# Side-chain replacements in a nanobody against a collagen triple helix repeat-containing protein

The target is a collagen triple helix repeat-containing protein from Bacillaceae.

Target sequence: MSDSHGSKGSKGSKGSKGSKGSEDCCNCVEGMAEKLEQFKGFYAYIYEEGNKALAQGAIRNVKDNSVLHLERVTKTVFLPGGGLFSNVFTDLYISICSITEFAPLFPVDSVSAEEITNMQNEMQKKLNETRVR

Starting nanobody, numbered sequentially like the target: QVQLVESGGGLVQAGGSLRLSCAASGFTFSSYTMHWYRQAPGKEREWVAAIRSDGSKTHYADSVKGRFTISRDNAKNTVYLQMNSLKPEDTAVYYCNVPLLSSSGILEQYWGQGTQVTVSA

In silico complex, binder last:
């Protein structure tokens, strides 16, 4: 077991305390970015912020290991009190730090562009019908 | 109600073949792309193959390309997966799948209960 504690040399933490840097999202971002790259070209569910939001779209790119670019997106936000709100986007950019989990589904090219568009339009209609405006 | 029922799984020796079937009902089968997925013990479910609504195009995961063939018969509302040159790593539960709008307005994937394929060395 290679314990790198000693290699932290100046670790001793800076003498004061509250050293932070801490369980920041930097480490999880790198791993999440690598996993998202593995599924470039897949339609996927992307959950954000403890599942307060769900984006459904095709993984196009991961930029700078920090930003996920989705295409053909339907994003649903789940409101306190049980309400919800949905929008459709041609392109959506998501901070990977906000992603709590994702589920790859299928290669986007395995389904026609028309089929994806029809599903998005029908989703928007049904969500609007369940919301009283 | 959407129903997908897989059949045709079983035990086969490496190098052998199996043909899976999925009978579909509760939606307009001929209008949608159909998919096969599989899930090996202890692993995540993975996409395997897709066939467009009219059968005109097929797509395959790299791990099965050249060995598996997806097909459909729209008159029988059935999609098939012909699996040849089977390997032990093909051992999994195989699921038929279609993504459709649920009554709640959320895009959902619909699944069958799956059929077990076991490939012995």
């Amino acid at each position: 077991m290679s314990d790198s504690h000693g290699s932290k040399g100046s670790k001793g933490s800076k003498g004061s305390k509250g050293s932070k840097g801490s369980e920041d999202c930097c480490n999880c971002v790198e791993g999440m970015a690598e996993k998202l790259e593995q599924f470039k070209g897949f339609y996927a569910y992307i959950y954000e912020e403890g599942n307060k939001a769900l984006a459904q779209g095709a993984i196009r790119n991961v930029k700078d290991n920090s930003v996920l670019h989705l295409e053909r997106v339907t994003k649903t936000v789940f409101l306190p009190g049980g309400g919800l709100f949905s929008n459709v986007f041609t392109d959506l950019y998501i901070s990977i730090c906000s992603i709590t989990e994702f589920a790859p589904l299928f290669p986007v090219d395995s389904v026609s562009a028309e089929e994806i568009t029809n599903m998005q339009n029908e989703m928007q209609k049904k969500l609007n019908e369940t919301r009283v405006r | 109600q959407v129903q997908l029922v897989e059949s045709g799984g079983g035990l086969v020796q490496a190098g052998g073949s199996l043909r899976l079937s999925c009978a579909a009902s509760g939606f307009t089968f001929s209008s949608y792309t159909m998919h096969w997925y599989r899930q090996a013990p202890g692993k995540e479910r993975e996409w395997v193959a897709a066939i467009r609504s009219d059968g005109s195009k097929t797509h395959y995961a790299d791990s099965v390309k050249g060995r598996f063939t997806i097909s459909r018969d729209n008159a029988k509302n059935t999609v098939y997966l012909q699996m040849n040159s089977l390997k032990p790593e093909d051992t999994a539960v195989y699921y038929c799948n279609v993504p459709l709008l649920s009554s709640s307005g959320i895009l959902e994937q619909y699944w069958g209960q799956g059929t077990q394929v076991t490939v012995s060395a």

All structures and binding outcomes here are computed predictions, not laboratory measurements.

## Phe107

The first mutant put phenylalanine in place of Leu107, a CDR3 residue that rested against the target's Tyr43 and Met119 and made a backbone hydrogen bond to its Tyr45. This was predicted to weaken binding, and no reliable pose emerged. The ring may have fitted poorly in these surroundings, and the starting design remained the baseline.

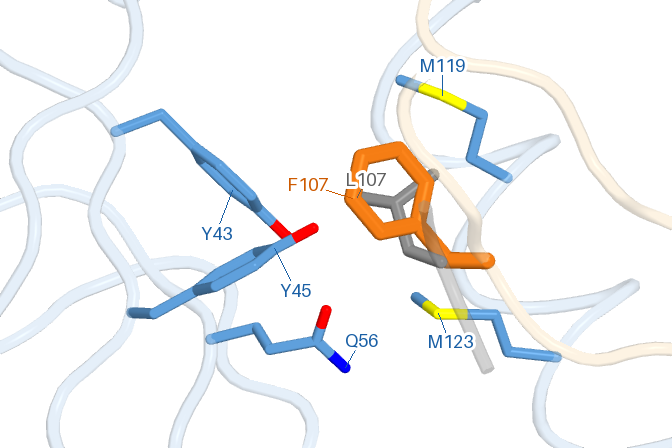
Phenylalanine (orange) in place of Leu107 (gray), overlaid on the earlier pose near target Tyr43 and Met119 (blue). Each close-up shows one of several predicted models, with close polar atoms joined by dashes; a bond that most other predictions lack is treated as absent in the text.

## Lys52

In CDR2, Arg52 hydrogen-bonded to the backbone of target Asp109 and Ser110 and lay along residues 110 to 112. Lysine in its place was predicted to destabilize the complex greatly, leaving the pose uncertain. Lysine kept the charge, but probably could not reproduce arginine's spread of hydrogen-bond donors.

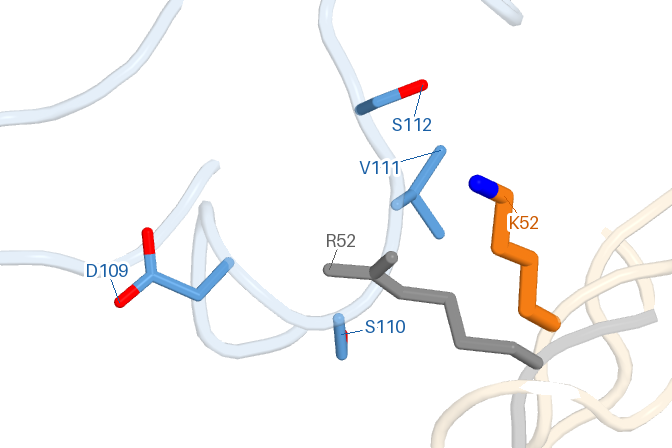
Lysine in place of Arg52, with target Asp109 through Ser112.

## Phe33 and Val59

Phenylalanine went in place of Thr33 in CDR1, and valine in place of His59 in CDR2. The threonine had touched target Val111 and hydrogen-bonded to Glu115, while the histidine had bonded to the target's Asp109 backbone. Predicted binding was severely impaired, with no dependable pose. Neither new side chain could donate a hydrogen bond, so either might have been responsible.

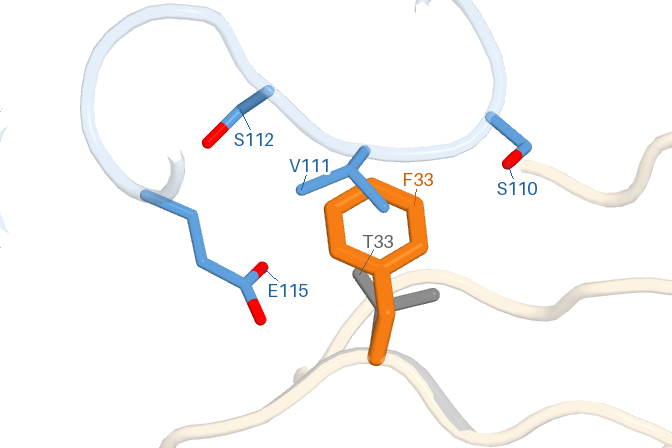
Phenylalanine in place of Thr33, overlaid on the earlier pose near target Val111 and Glu115.

## Asn109

Asparagine in place of Gln109 shortened a CDR3 side chain that leaned on target Leu105. The prediction was much weaker binding and an unresolved placement. Since the amide survived, lost reach may have mattered.

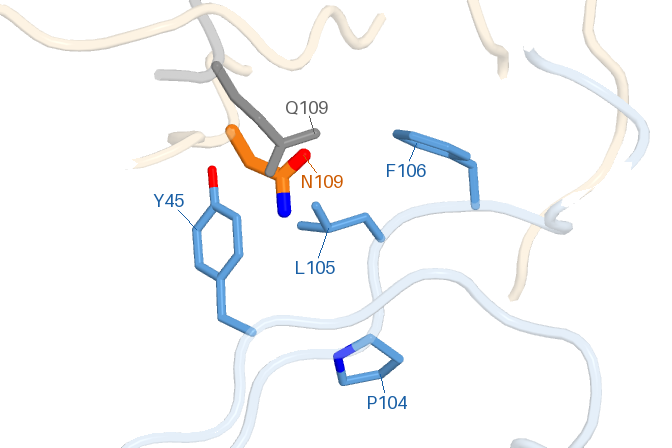
Asparagine in place of Gln109, near target Tyr45 and Leu105.

## Gly32, Asp105 and Phe107

This mutant had glycine in place of Tyr32, aspartate in place of Gly105 and phenylalanine in place of Leu107. Besides the leucine's packing, the old residues offered only glancing contacts: Tyr32 with target Glu115, and Gly105 with target Met123 and Lys126. The combination was predicted to destabilize the complex strongly. Without a trustworthy pose, the cause stayed unclear.

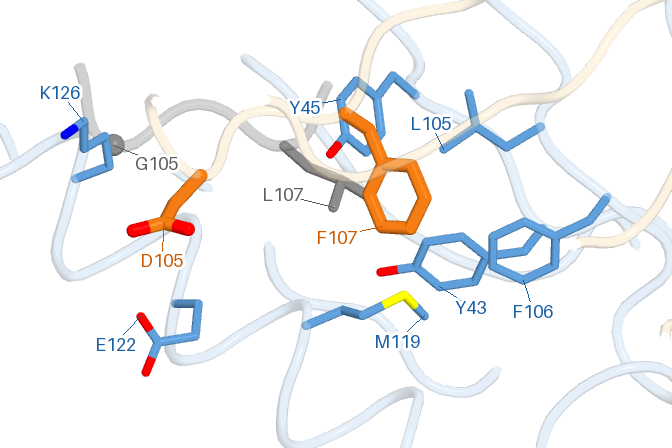
Phenylalanine in place of Leu107 and aspartate in place of Gly105, with target Tyr43, Met119 and Lys126.

## Ile33, Thr105 and Tyr106

Here isoleucine stood in place of Thr33, threonine in place of Gly105 and tyrosine in place of Ile106, which had contacted target Thr76. Binding was predicted to weaken sharply, and the arrangement was uncertain. Losing the Thr33 hydroxyl beside target Glu115 was one possible cause among several.

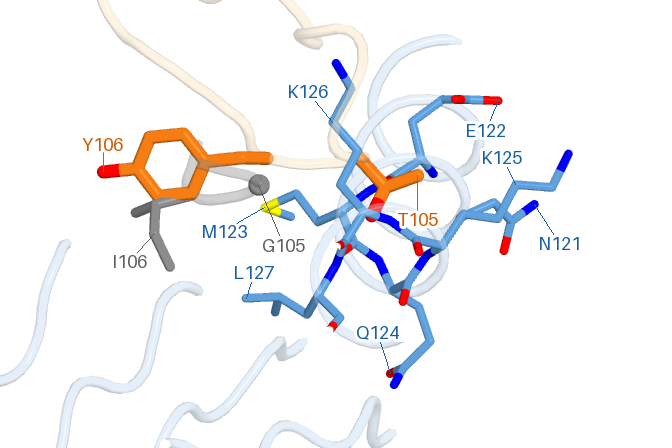
Tyrosine in place of Ile106 and threonine in place of Gly105, overlaid on the earlier pose near target Met123 and Lys126.

## Asn32 and Trp33

Asparagine in place of Tyr32 and tryptophan in place of Thr33 altered both CDR1 neighbors of target Glu115. They were predicted to impair binding heavily, with no credible pose. Every larger, hydrophobic residue at position 33 had now fared badly, suggesting a preference for threonine, although none was tested alone.

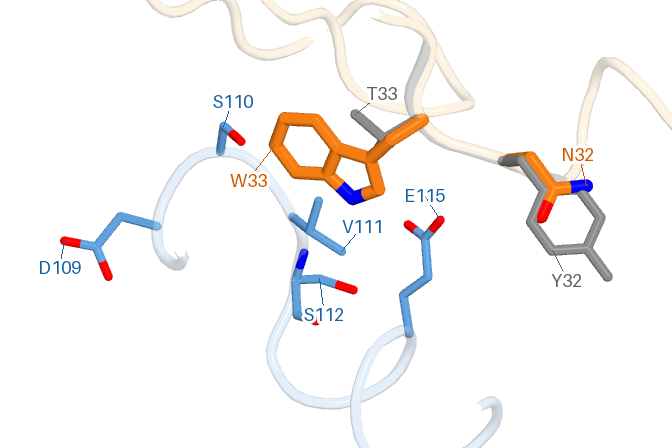
Tryptophan in place of Thr33 and asparagine in place of Tyr32, overlaid on the earlier pose near target Val111 and Glu115.

## Asn102 and Arg104

Two CDR3 serines grazed target Lys126 and Leu127, respectively. With asparagine in place of Ser102 and arginine in place of Ser104, predicted binding was essentially unchanged, and the baseline stayed. Both contacts remained marginal, which probably explained the tolerance. The nanobody's Glu108 gained a backbone hydrogen bond to target Tyr45.

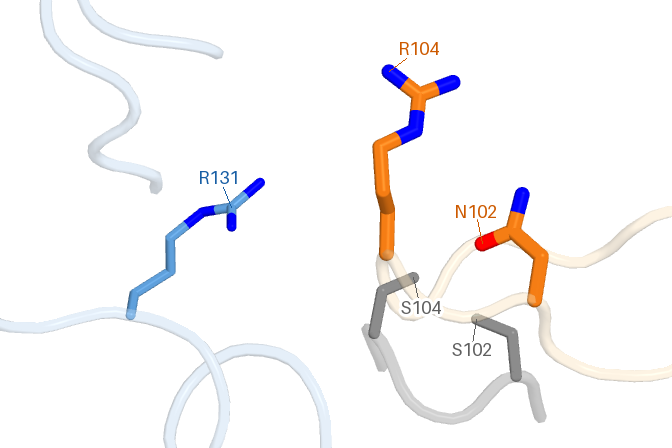
Arginine in place of Ser104 and asparagine in place of Ser102, with target Arg131.

## Val101, Phe105 and Phe107

This mutant carried valine in place of Leu101, phenylalanine in place of Gly105 and phenylalanine in place of Leu107. Leu101 had sat against Glu122 and Met123 on a target helix that Gly105 only brushed. Together the replacements were predicted to strengthen binding greatly, and the mutant became the baseline.

Val101 added contact with target Met119, and Phe105 settled against target Lys126 and Leu127. Phe107 additionally reached target Gln56 and Gln120, with a new backbone hydrogen bond to Gln56. Fuller hydrophobic coverage of the helix plausibly helped. Phe107 alone had been unfavorable, so its neighbors apparently either accommodated it or outweighed its cost.

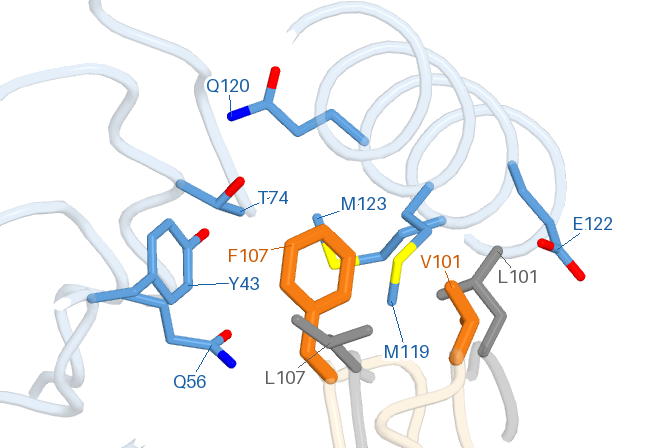
Phenylalanine in place of Leu107 and valine in place of Leu101, with target Tyr43, Gln56, Met119 and Met123.

## Gln32, Arg59 and Leu101

Next came glutamine in place of Tyr32, arginine in place of His59 and leucine in place of Val101. Tyr32 now shared target Met119 with Val101, and His59 still held target Asp109. The complex was predicted to be strongly destabilized and had no reliable pose. Any of these contacts could have been disturbed.

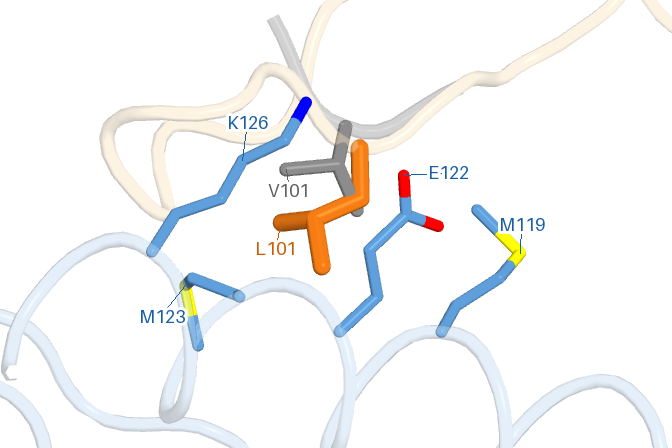
Leucine in place of Val101, overlaid on the earlier pose near target Met119, Glu122 and Met123.

## Ile105 and Leu107

Isoleucine in place of Phe105 and leucine in place of Phe107 removed both rings from the target's helix. Predicted binding held about level, and the baseline kept its phenylalanines. Ile105 covered target Met123, Lys126 and Leu127. Leu107 lost packing with target Gln56 and Gln120 but retained both backbone hydrogen bonds. Hydrophobic bulk therefore seemed sufficient here, without aromatic rings.

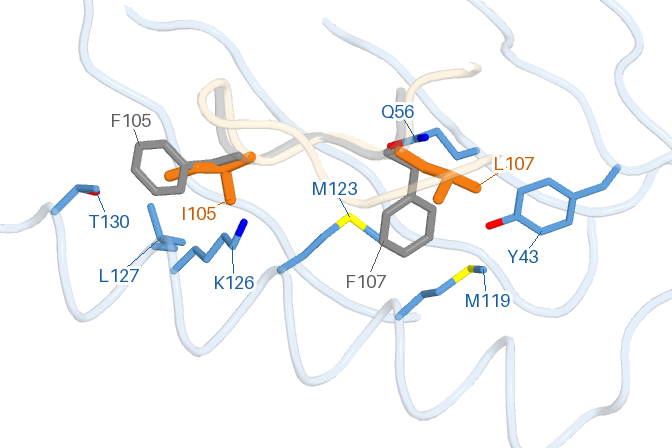
Leucine in place of Phe107 and isoleucine in place of Phe105, with target Tyr43, Met119, Met123 and Leu127.

## Asp103

Ser103 in CDR3 had no consistent target contact. Aspartate in its place was predicted to improve binding and was carried into the baseline. It made no lasting contact either, although Phe107 gained target Thr74 and Gln109 gained target Tyr45. Attraction to nearby target Lys126, or a shift in the loop, might have contributed.

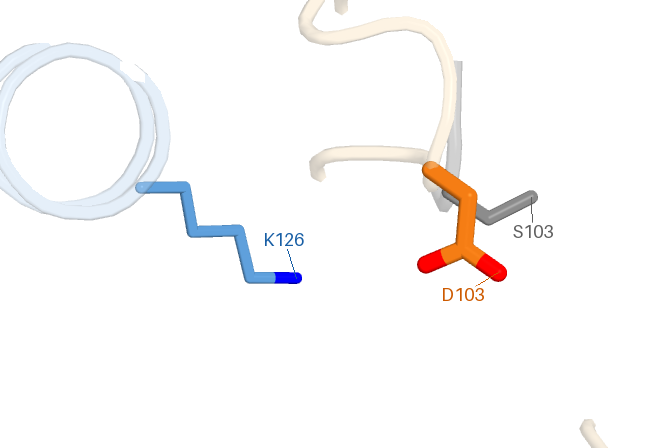
Aspartate in place of Ser103, with target Lys126.

## Leu52, Gln99 and Val105

This mutant placed leucine in place of Arg52, glutamine in place of Pro99 and valine in place of Phe105. In CDR3, Pro99 had touched target Phe106, while Phe105 now spanned target Leu84, Lys126, Leu127 and Thr130. Much weaker binding was predicted, with the pose in doubt. Losing arginine's hydrogen bonds was a likely contributor, given the lysine result.

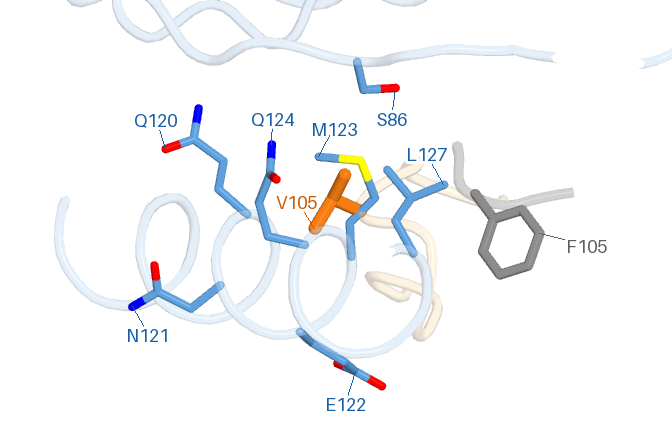
Valine in place of Phe105, overlaid on the earlier pose near target Met123 and Leu127.

## Tyr31, Leu52 and Met100

Leucine in place of Arg52 came this time with tyrosine in place of Ser31 and methionine in place of Leu100. Ser31 and Leu100 had only skimmed target Glu115 and Met119, respectively. The set was predicted to impair binding severely and gave no convincing pose. Suspicion again fell on the missing arginine.

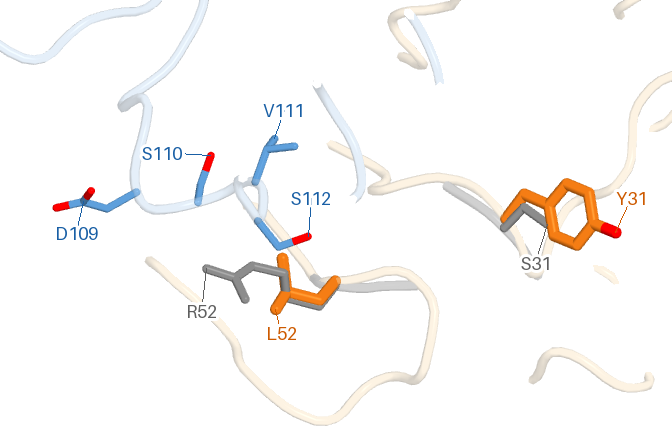
Leucine in place of Arg52 and tyrosine in place of Ser31, overlaid on the earlier pose near target Asp109 through Ser112.

## Arg32 and Leu99

Arginine went in place of Tyr32, which touched target Met119 and now hydrogen-bonded to Glu122. Leucine went in place of Pro99, beside target Phe106. The pair was predicted to stabilize the complex and became the baseline.

Arg32 formed a salt bridge with target Glu122 and lay against Glu115 and Met119. Leu99 kept target Phe106 and added Tyr43 and Met119, while Arg52 lost some packing. Charge pairing and a better-filled hydrophobic patch were both plausible reasons, but were not tested separately.

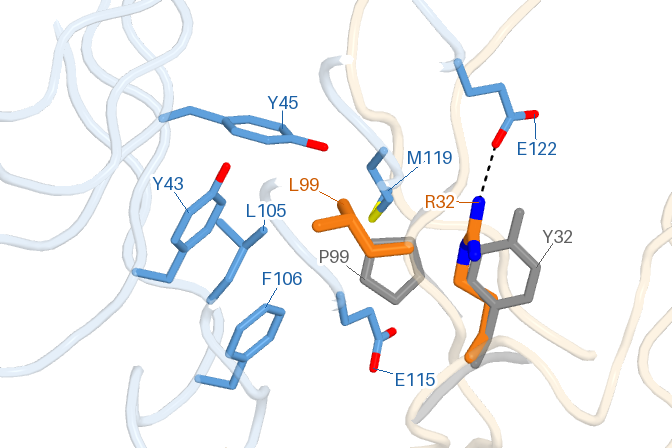
Leucine in place of Pro99 and arginine in place of Tyr32, with target Tyr43, Phe106, Met119 and Glu122.

## What the predictions favored

The best design carried Arg32, Leu99, Val101, Asp103, Phe105 and Phe107. It was predicted to bind far more strongly than the start, through a confidently modelled interface.

Final sequence: QVQLVESGGGLVQAGGSLRLSCAASGFTFSSRTMHWYRQAPGKEREWVAAIRSDGSKTHYADSVKGRFTISRDNAKNTVYLQMNSLKPEDTAVYYCNVLLVSDSFIFEQYWGQGTQVTVSA

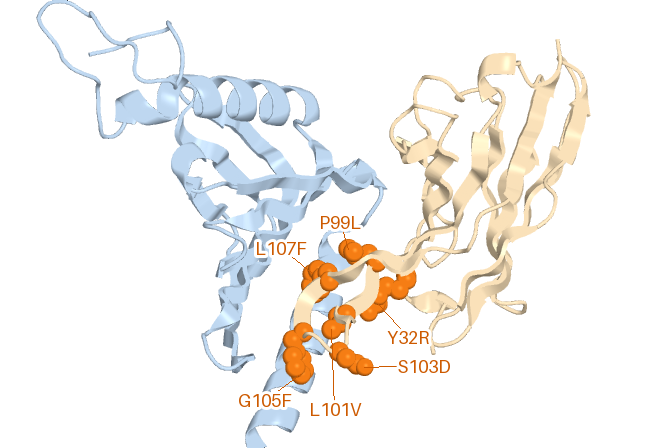
The final complex, with the target pale blue, the nanobody pale orange and the changed side chains as orange spheres.

The predictions favored hydrophobic side chains at nanobody positions 99, 101 and 105 to 107, covering the target's helix from Met119 to Thr130 and the adjoining strands. Aliphatic residues served about as well as rings at 105 and 107. Complementary charges bordered this patch, with Arg32 meeting target Glu122 and, in the final model, Asp103 meeting target Lys126. The nanobody's His35, Tyr37 and Trp47, never varied, covered target Leu105 through Pro107.

The predictions also favored keeping the nanobody's hydrogen-bonding Thr33, Arg52 and His59, along with Gln109. They argued against even conservative replacements at 52 and 109, against Phe107 on its own and, less certainly, against bulky hydrophobic residues at 33.